The target is a NUDIX hydrolase from Clostridium.

Target sequence: MELWDAYNEKEIKVGIDLIRGEKIDEGLFHAVVVIIVCHEDGTYLLMQRDWNKSKFPGLWEAGASGCVLKSESFLEAAKRELLEETGIVSEEPKLIYSIINAEVNAFFKVFLCTCNIDKNNIVLPKGETIDFRWVSSKELINFIDSEYFINPSPKELKQYVMSNQ

Starting minibinder sequence: PTFRERLPEFYQRIFDKFSPLQQEAIQRYLEQYPPEELDNSVYSMAFGIVLYFFPGMGNNDDDER

Predicted structure:
Amino acid sequence: MELWDAYNEKEIKVGIDLIRGEKIDEGLFHAVVVIIVCHEDGTYLLMQRDWNKSKFPGLWEAGASGCVLKSESFLEAAKRELLEETGIVSEEPKLIYSIINAEVNAFFKVFLCTCNIDKNNIVLPKGETIDFRWVSSKELINFIDSEYFINPSPKELKQYVMSNQ
Amino acid sequence: PTFRERLPEFYQRIFDKFSPLQQEAIQRYLEQYPPEELDNSVYSMAFGIVLYFFPGMGNNDDDER
Repeated sequence: MELWDAYNEKEIKVGIDLIRGEKIDEGLFHAVVVIIVCHEDGTYLLMQRDWNKSKFPGLWEAGASGCVLKSESFLEAAKRELLEETGIVSEEPKLIYSIINAEVNAFFKVFLCTCNIDKNNIVLPKGETIDFRWVSSKELINFIDSEYFINPSPKELKQYVMSNQ
Repeated sequence: PTFRERLPEFYQRIFDKFSPLQQEAIQRYLEQYPPEELDNSVYSMAFGIVLYFFPGMGNNDDDER
């Protein structure tokens, strides 16, 4: 059983535990972190979903993501998800934008991780991810709208990448 | 035709992999758009939102996040 802190629409904790997989009452939100990874050479990290995934097998995603756990800060969650899903250790990923979505009772905290790691040192969690690529900003902008890419906020991601070319 | 039947074929197959509660959320989200605005980018966004931020709402759970 995975627990989440509940927040109100102003991102203030309301002292209620949410349970992953259970319906969330109107006006309550859980938090999700997304971590976009950019290498110092200006390329962005994409991860390919395993073909055995039931949803969007073989499609590409930007960086890492996951739900914020009960009693976990947004920054703690970002570091944990990034490490678990890519093997990258980051001391201070930077919050770059946020989105609130009442239809799914969630708000999205999107972080940027800037790194200078060896680009071949990406961990592929077995059963989750089968490949990785580093792509230029131009390649990413063109790829975001393609049928091979999935992302919950493609417009905001594209705008961010375009502004940082 | 049902909501599912109105989806493009690619998204119909993926829709079937989501739980009933996730399917309901996808439908509510897409119904905020007039039909002429529904394109691949809108479908991808709606499904991506539920994939990322509405996990564990069903039995065919691939969510790892």

All structures and binding effects described here are computed, not measured.

Q: What does K17W, in the binder's first helix, do to the starting design?

A: Predicted affinity falls sharply. Binder K17 rests against target S54, and its backbone hydrogen-bonds to target K55. With tryptophan there, the complex cannot be modelled reliably, perhaps because a large, rigid ring fits this polar loop poorly. The starting design remains the reference, the best design so far, on which the next variant is built.

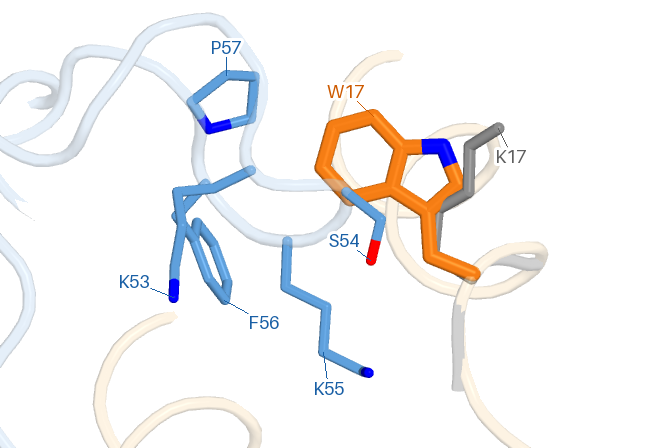
K17W laid onto the earlier pose near target S54 and K55, with the old side chain gray, the new one orange and target residues blue. Dashes in these pictures mark polar contacts in a single prediction; only those that persist from model to model count as bonds in the text.

Q: What happens when I14L, Y29R and L51Q, one in each helix, are made together?

A: Predicted affinity falls steeply, and the reference stays. Binder I14 and L51 both touch target F56, L51 also meets target K55, and binder Y29 lies against target E103. The variant has no dependable placement. Polar glutamine may weaken the nonpolar cover around F56, but the three effects cannot be separated.

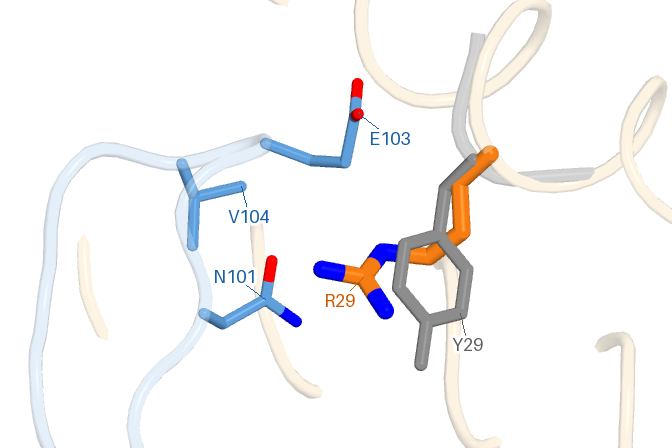
Y29R laid onto the earlier pose, beside target N101, E103 and V104.

Q: How does F18R, in the loop after the first helix, fare?

A: It brings a large fall in predicted affinity and is dropped. The binder's F18 ring sits against target K55 and F56. Arginine's contacts are uncertain, but its charged tip is probably a poor replacement for a ring that helps bury another ring.

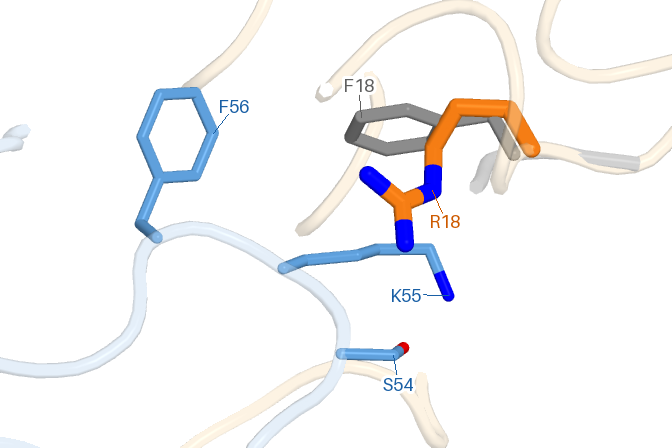
F18R laid onto the earlier pose, near target S54, K55 and F56.

Q: What follows from P55S, in the binder's tail?

A: Predicted affinity is about level, so proline stays. Binder P55 contacts target W4 and R20, whereas serine only grazes R20. Binder M57 also leaves target G21, and binder R65 loses its backbone hydrogen bond to target R20 while escaping the like charge of target R49. These changes may offset one another, or may each matter little.

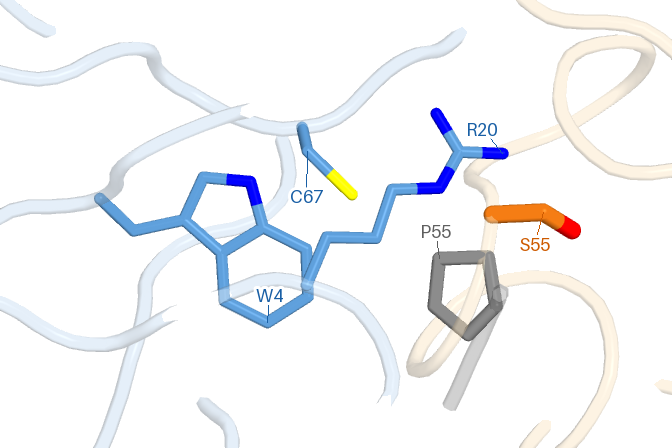
P55S with target W4, R20 and C67.

Q: What is the effect of L51G, in the third helix?

A: Predicted affinity falls a long way, and leucine is kept. Glycine removes the side chain that meets target K55 and F56, and no trustworthy complex emerges. Lost nonpolar contact is a likely cause, and glycine's flexibility may also loosen the helix.

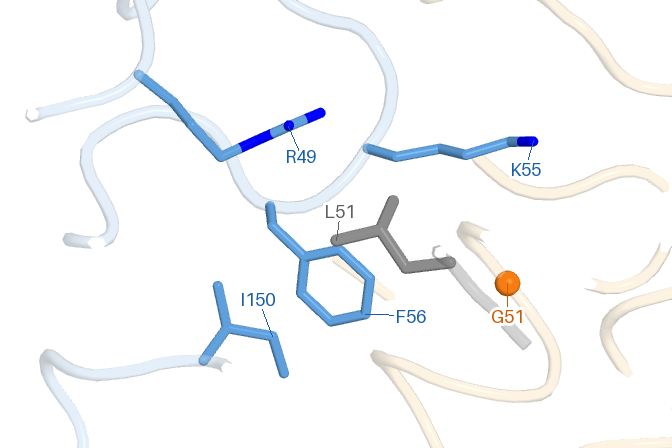
L51G with target R49, K55, F56 and I150.

Q: How does the design respond to A25P, in the second helix?

A: Its predicted affinity falls sharply, leaving the reference unchanged. Binder A25 has no persistent contact with the target, and the variant cannot be placed with certainty, so contacts do not explain the result. Proline lacks the backbone NH used in helical hydrogen bonds and may distort the binder itself.

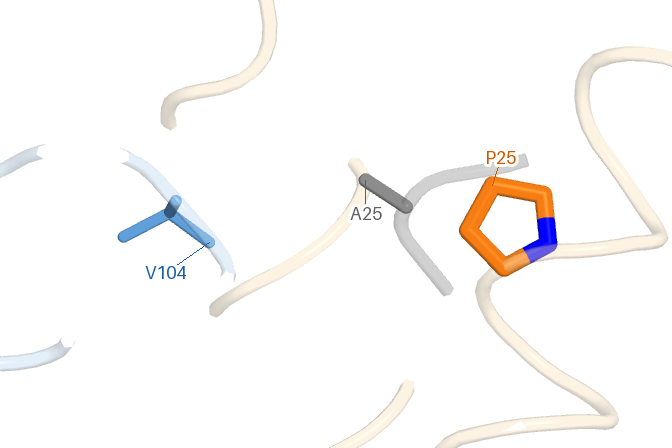
A25P shown with target V104.

Q: What comes of combining F47L and I49F in the third helix with E64I in the tail?

A: The result is a steep fall in predicted affinity, and none is retained. In the reference, binder F47 touches target F56, binder I49 fits against target V104 and P152, and binder E64 forms a salt bridge with target K53. The new contacts are unresolved. Reshaping two nonpolar side chains could spoil the helix's fit, though no single substitution can be blamed.

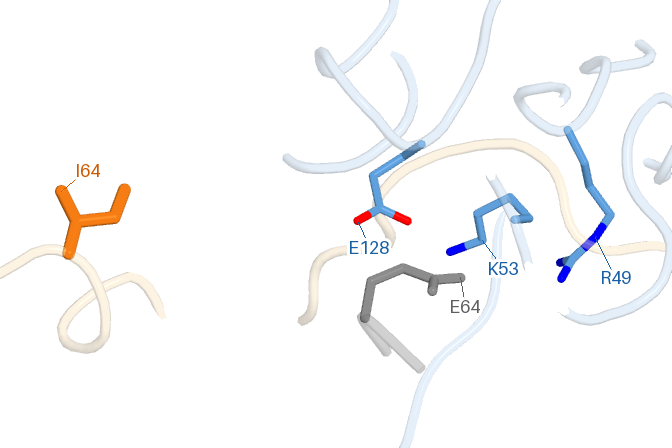
E64I laid onto the earlier pose, near target R49, K53 and E128.

Q: What about A25V in the second helix, together with M45R and G48M in the third?

A: Predicted affinity falls far below that of the reference, which stands. Binder A25 makes no lasting contact, M45 leans on target P154, and binder G48 just reaches target I150, N151 and P152. The variant gives no reliable arrangement. Methionine may need room that glycine does not, or arginine may suit the proline surface poorly, but neither is tested alone.

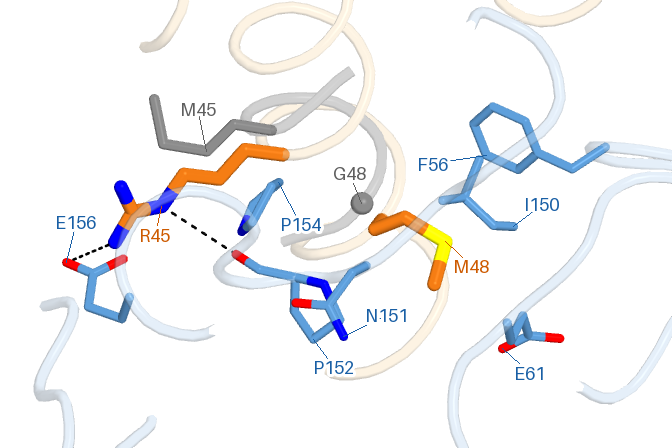
M45R and G48M with target I150, N151, P152 and P154.

Q: What does reversing a charge in the tail with E64R do?

A: Predicted affinity rises, and this variant becomes the reference. Binder E64's salt bridge to target K53 gives way to light contact between R64 and target R20 and E128. Elsewhere, binder D61 gains a salt bridge with target R20, while binder L51 loses contact with target F56. Since arginine itself touches so little, the benefit may come from rearranging the acidic tail.

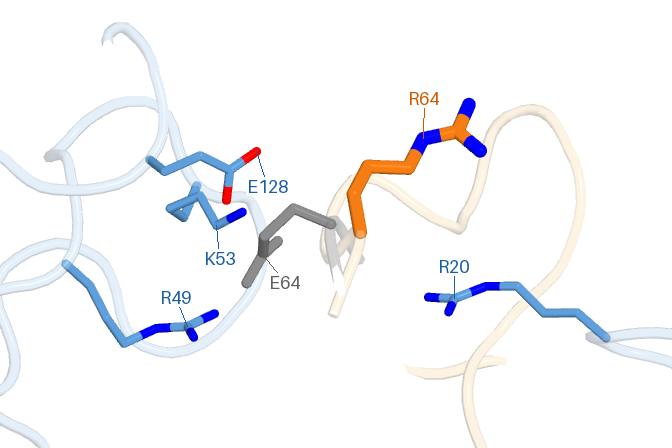
E64R with target R20, R49, K53 and E128.

Q: How does L51D, in the third helix, compare with this reference?

A: Predicted affinity falls heavily, so L51 stays. Leucine here contacts target K55, and although aspartate could in principle pair with that lysine, no credible complex is obtained. Together with L51G, this suggests that the position needs nonpolar bulk. The variant containing L51Q is consistent with that reading.

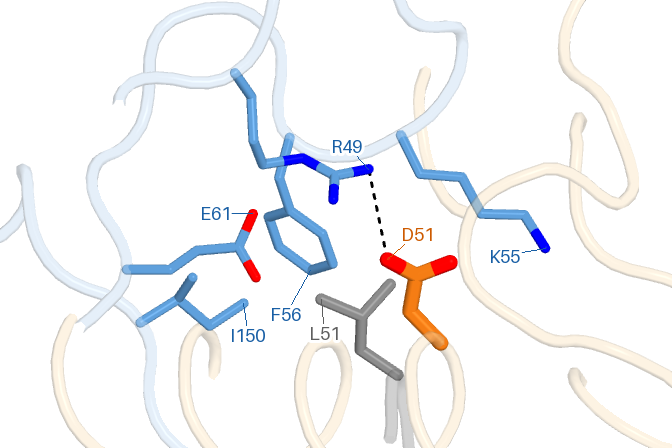
L51D with target R49, K55, F56 and E61.

Q: What happens with I14E, in the first helix?

A: Predicted affinity rises sharply, and E14 joins R64 in the reference. Like isoleucine, glutamate lies against target F56, but it also hydrogen-bonds to that residue's backbone. Binder K17 gains a hydrogen bond to the target S54 backbone and contact with target K55. Binder Q32 gains a hydrogen bond to target E103, while binder N60 loses its backbone bond to K55. Glutamate probably suits this site because its carbon chain preserves packing while its tip finds a polar partner.

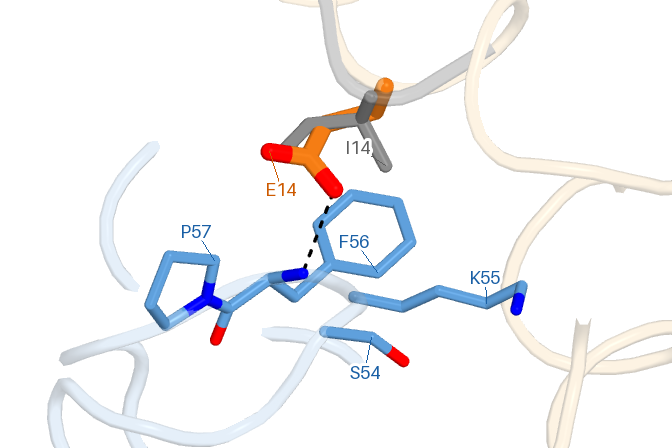
I14E with target S54, K55, F56 and P57.

Q: Where does Y29I, in the second helix, leave the design?

A: Its predicted affinity rises, and I29 is carried forward. Tyrosine touches target N101 and E103 and hydrogen-bonds to N101, whereas isoleucine keeps only the E103 contact. Binder F10, R28 and S41 gain contacts with target E147, E103 and P154, respectively. Binder Q32 loses its bond to E103, and binder Y52 loses its contact with target V34 and its bond to target E61. The smaller side chain may let the helices settle differently, outweighing the lost hydrogen bonds.

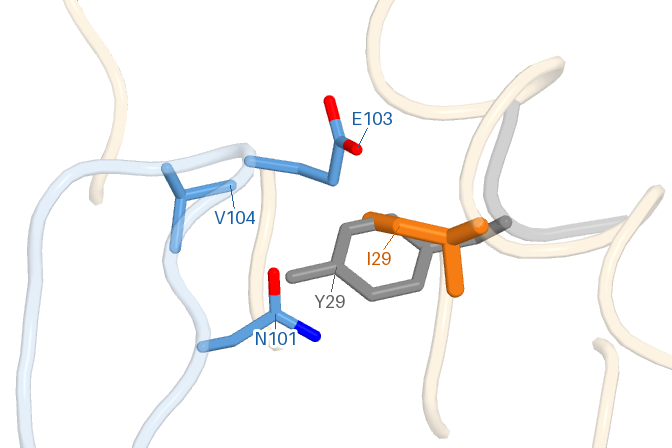
Y29I with target N101, E103 and V104.

Q: What is the combined effect of M45Y in the third helix and D61W and D62M in the tail?

A: Predicted affinity falls, and all three are set aside. Binder Y45 keeps methionine's contact with target P154 and adds a hydrogen bond to target N101. In the tail, W61 finds no steady partner to replace the salt bridge with target R20. Binder M62 gives up aspartate's hydrogen bonds with target K53 and S54 and only brushes target E128. Losing these polar links plausibly costs more than tyrosine adds, though the substitutions are not isolated.

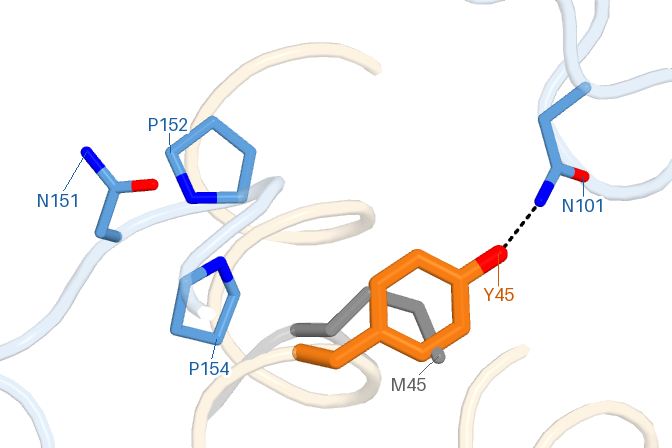
M45Y with target N101, N151, P152 and P154.

Q: How does S44Q, in the third helix, perform?

A: Predicted affinity holds roughly steady, and serine remains. Binder S44 hydrogen-bonds to the backbone of target N151. Glutamine also reaches the backbones of target I144 and F149 and nestles against F149, I150 and P154. Binder Y52 regains its lost contacts, but binder S41 leaves target P154 and binder I49 leaves target N101 and F108. The gains may simply be cancelled by those losses.

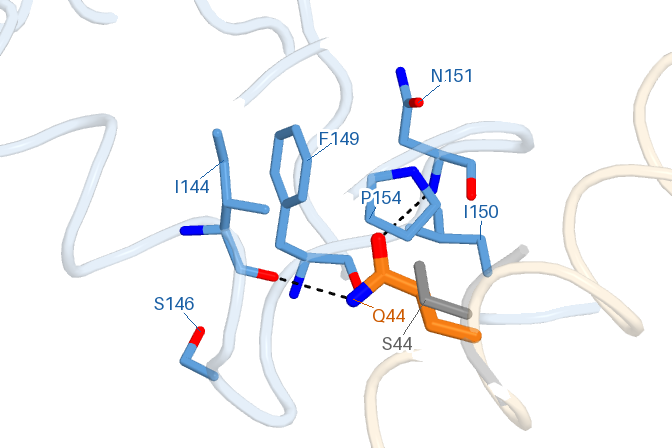
S44Q with target I144, F149, I150, N151 and P154.

Q: What does F53A do at the end of the third helix?

A: Predicted affinity is essentially unchanged, and the reference is kept. Binder F53 now touches only target V104. Alanine keeps that contact, meets target F108 and makes a backbone hydrogen bond to target H30. Binder Y52 again engages target V34 and E61, while binder F10, S41 and L51 part from target E147, P154 and F56, respectively. The ring appears dispensable in this setting.

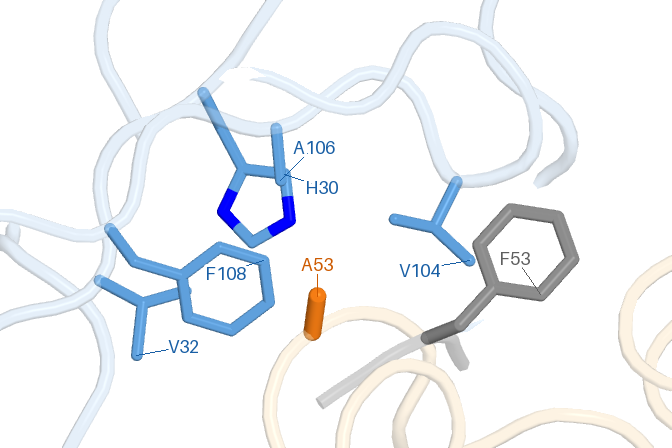
F53A, with the old binder laid onto the new pose, near target H30, V104 and F108.

Q: What happens when F53A is joined by I49M in the same helix and F54M just beyond it?

A: Predicted affinity rises, and the variant becomes the reference. Binder M49 retains isoleucine's contacts with target N101, V104, F108 and P152, and binder A53 behaves as it does alone. Binder M54 lies on target V104, whereas F54 meets target W4, R20 and C67. The shifts elsewhere match those of F53A alone, so the gain probably involves one or both methionines, possibly in concert with alanine. Their flexible chains may adapt better to the surface around V104.

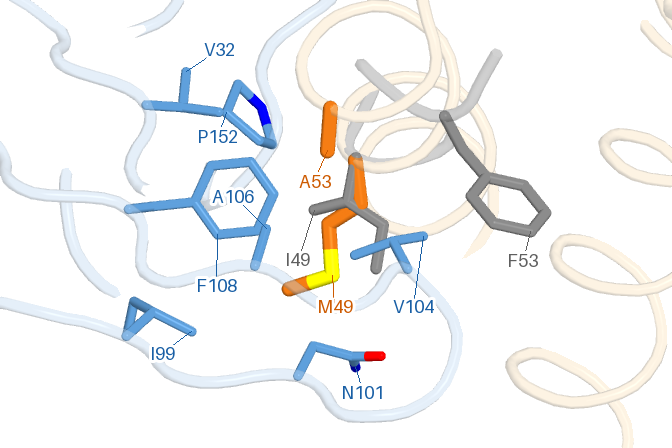
I49M and F53A with target N101, V104, F108 and P152.

The best design overall carries I14E, Y29I, I49M, F53A, F54M and E64R, and its predicted affinity is far above that of the start.

Final sequence: PTFRERLPEFYQREFDKFSPLQQEAIQRILEQYPPEELDNSVYSMAFGMVLYAMPGMGNNDDDRR

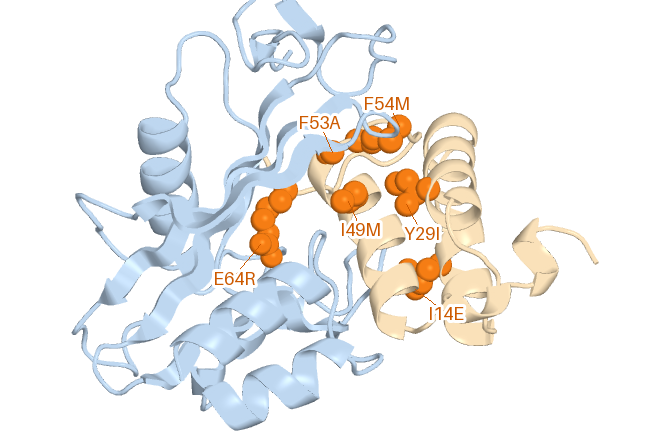
The final complex, with the target pale blue, the binder pale orange and side chains that differ from the start as orange spheres.

The predictions favor a binder that surrounds target F56 with aromatic side chains at F10, Y11, F18 and F47, keeps leucine at 51, and uses glutamate at 14 to reach the target backbone. Around target V104, F108 and P152, they favor the nonpolar combination of binder M49, A53 and M54, with binder Y52 hydrogen-bonding to target E61. Beside target E103, isoleucine is preferred to tyrosine at binder position 29.

In the tail, they favor polar partners. Binder D62 hydrogen-bonds to target S54, and in the final model binder R64 forms salt bridges with target E61, E85 and E128. On the binder, the predictions argue against tryptophan at 17, arginine at 18, proline at 25 and glycine or aspartate at 51. Bulk at 48 and nonpolar residues at 61 and 62 are also suspect, though that evidence comes only from combined substitutions.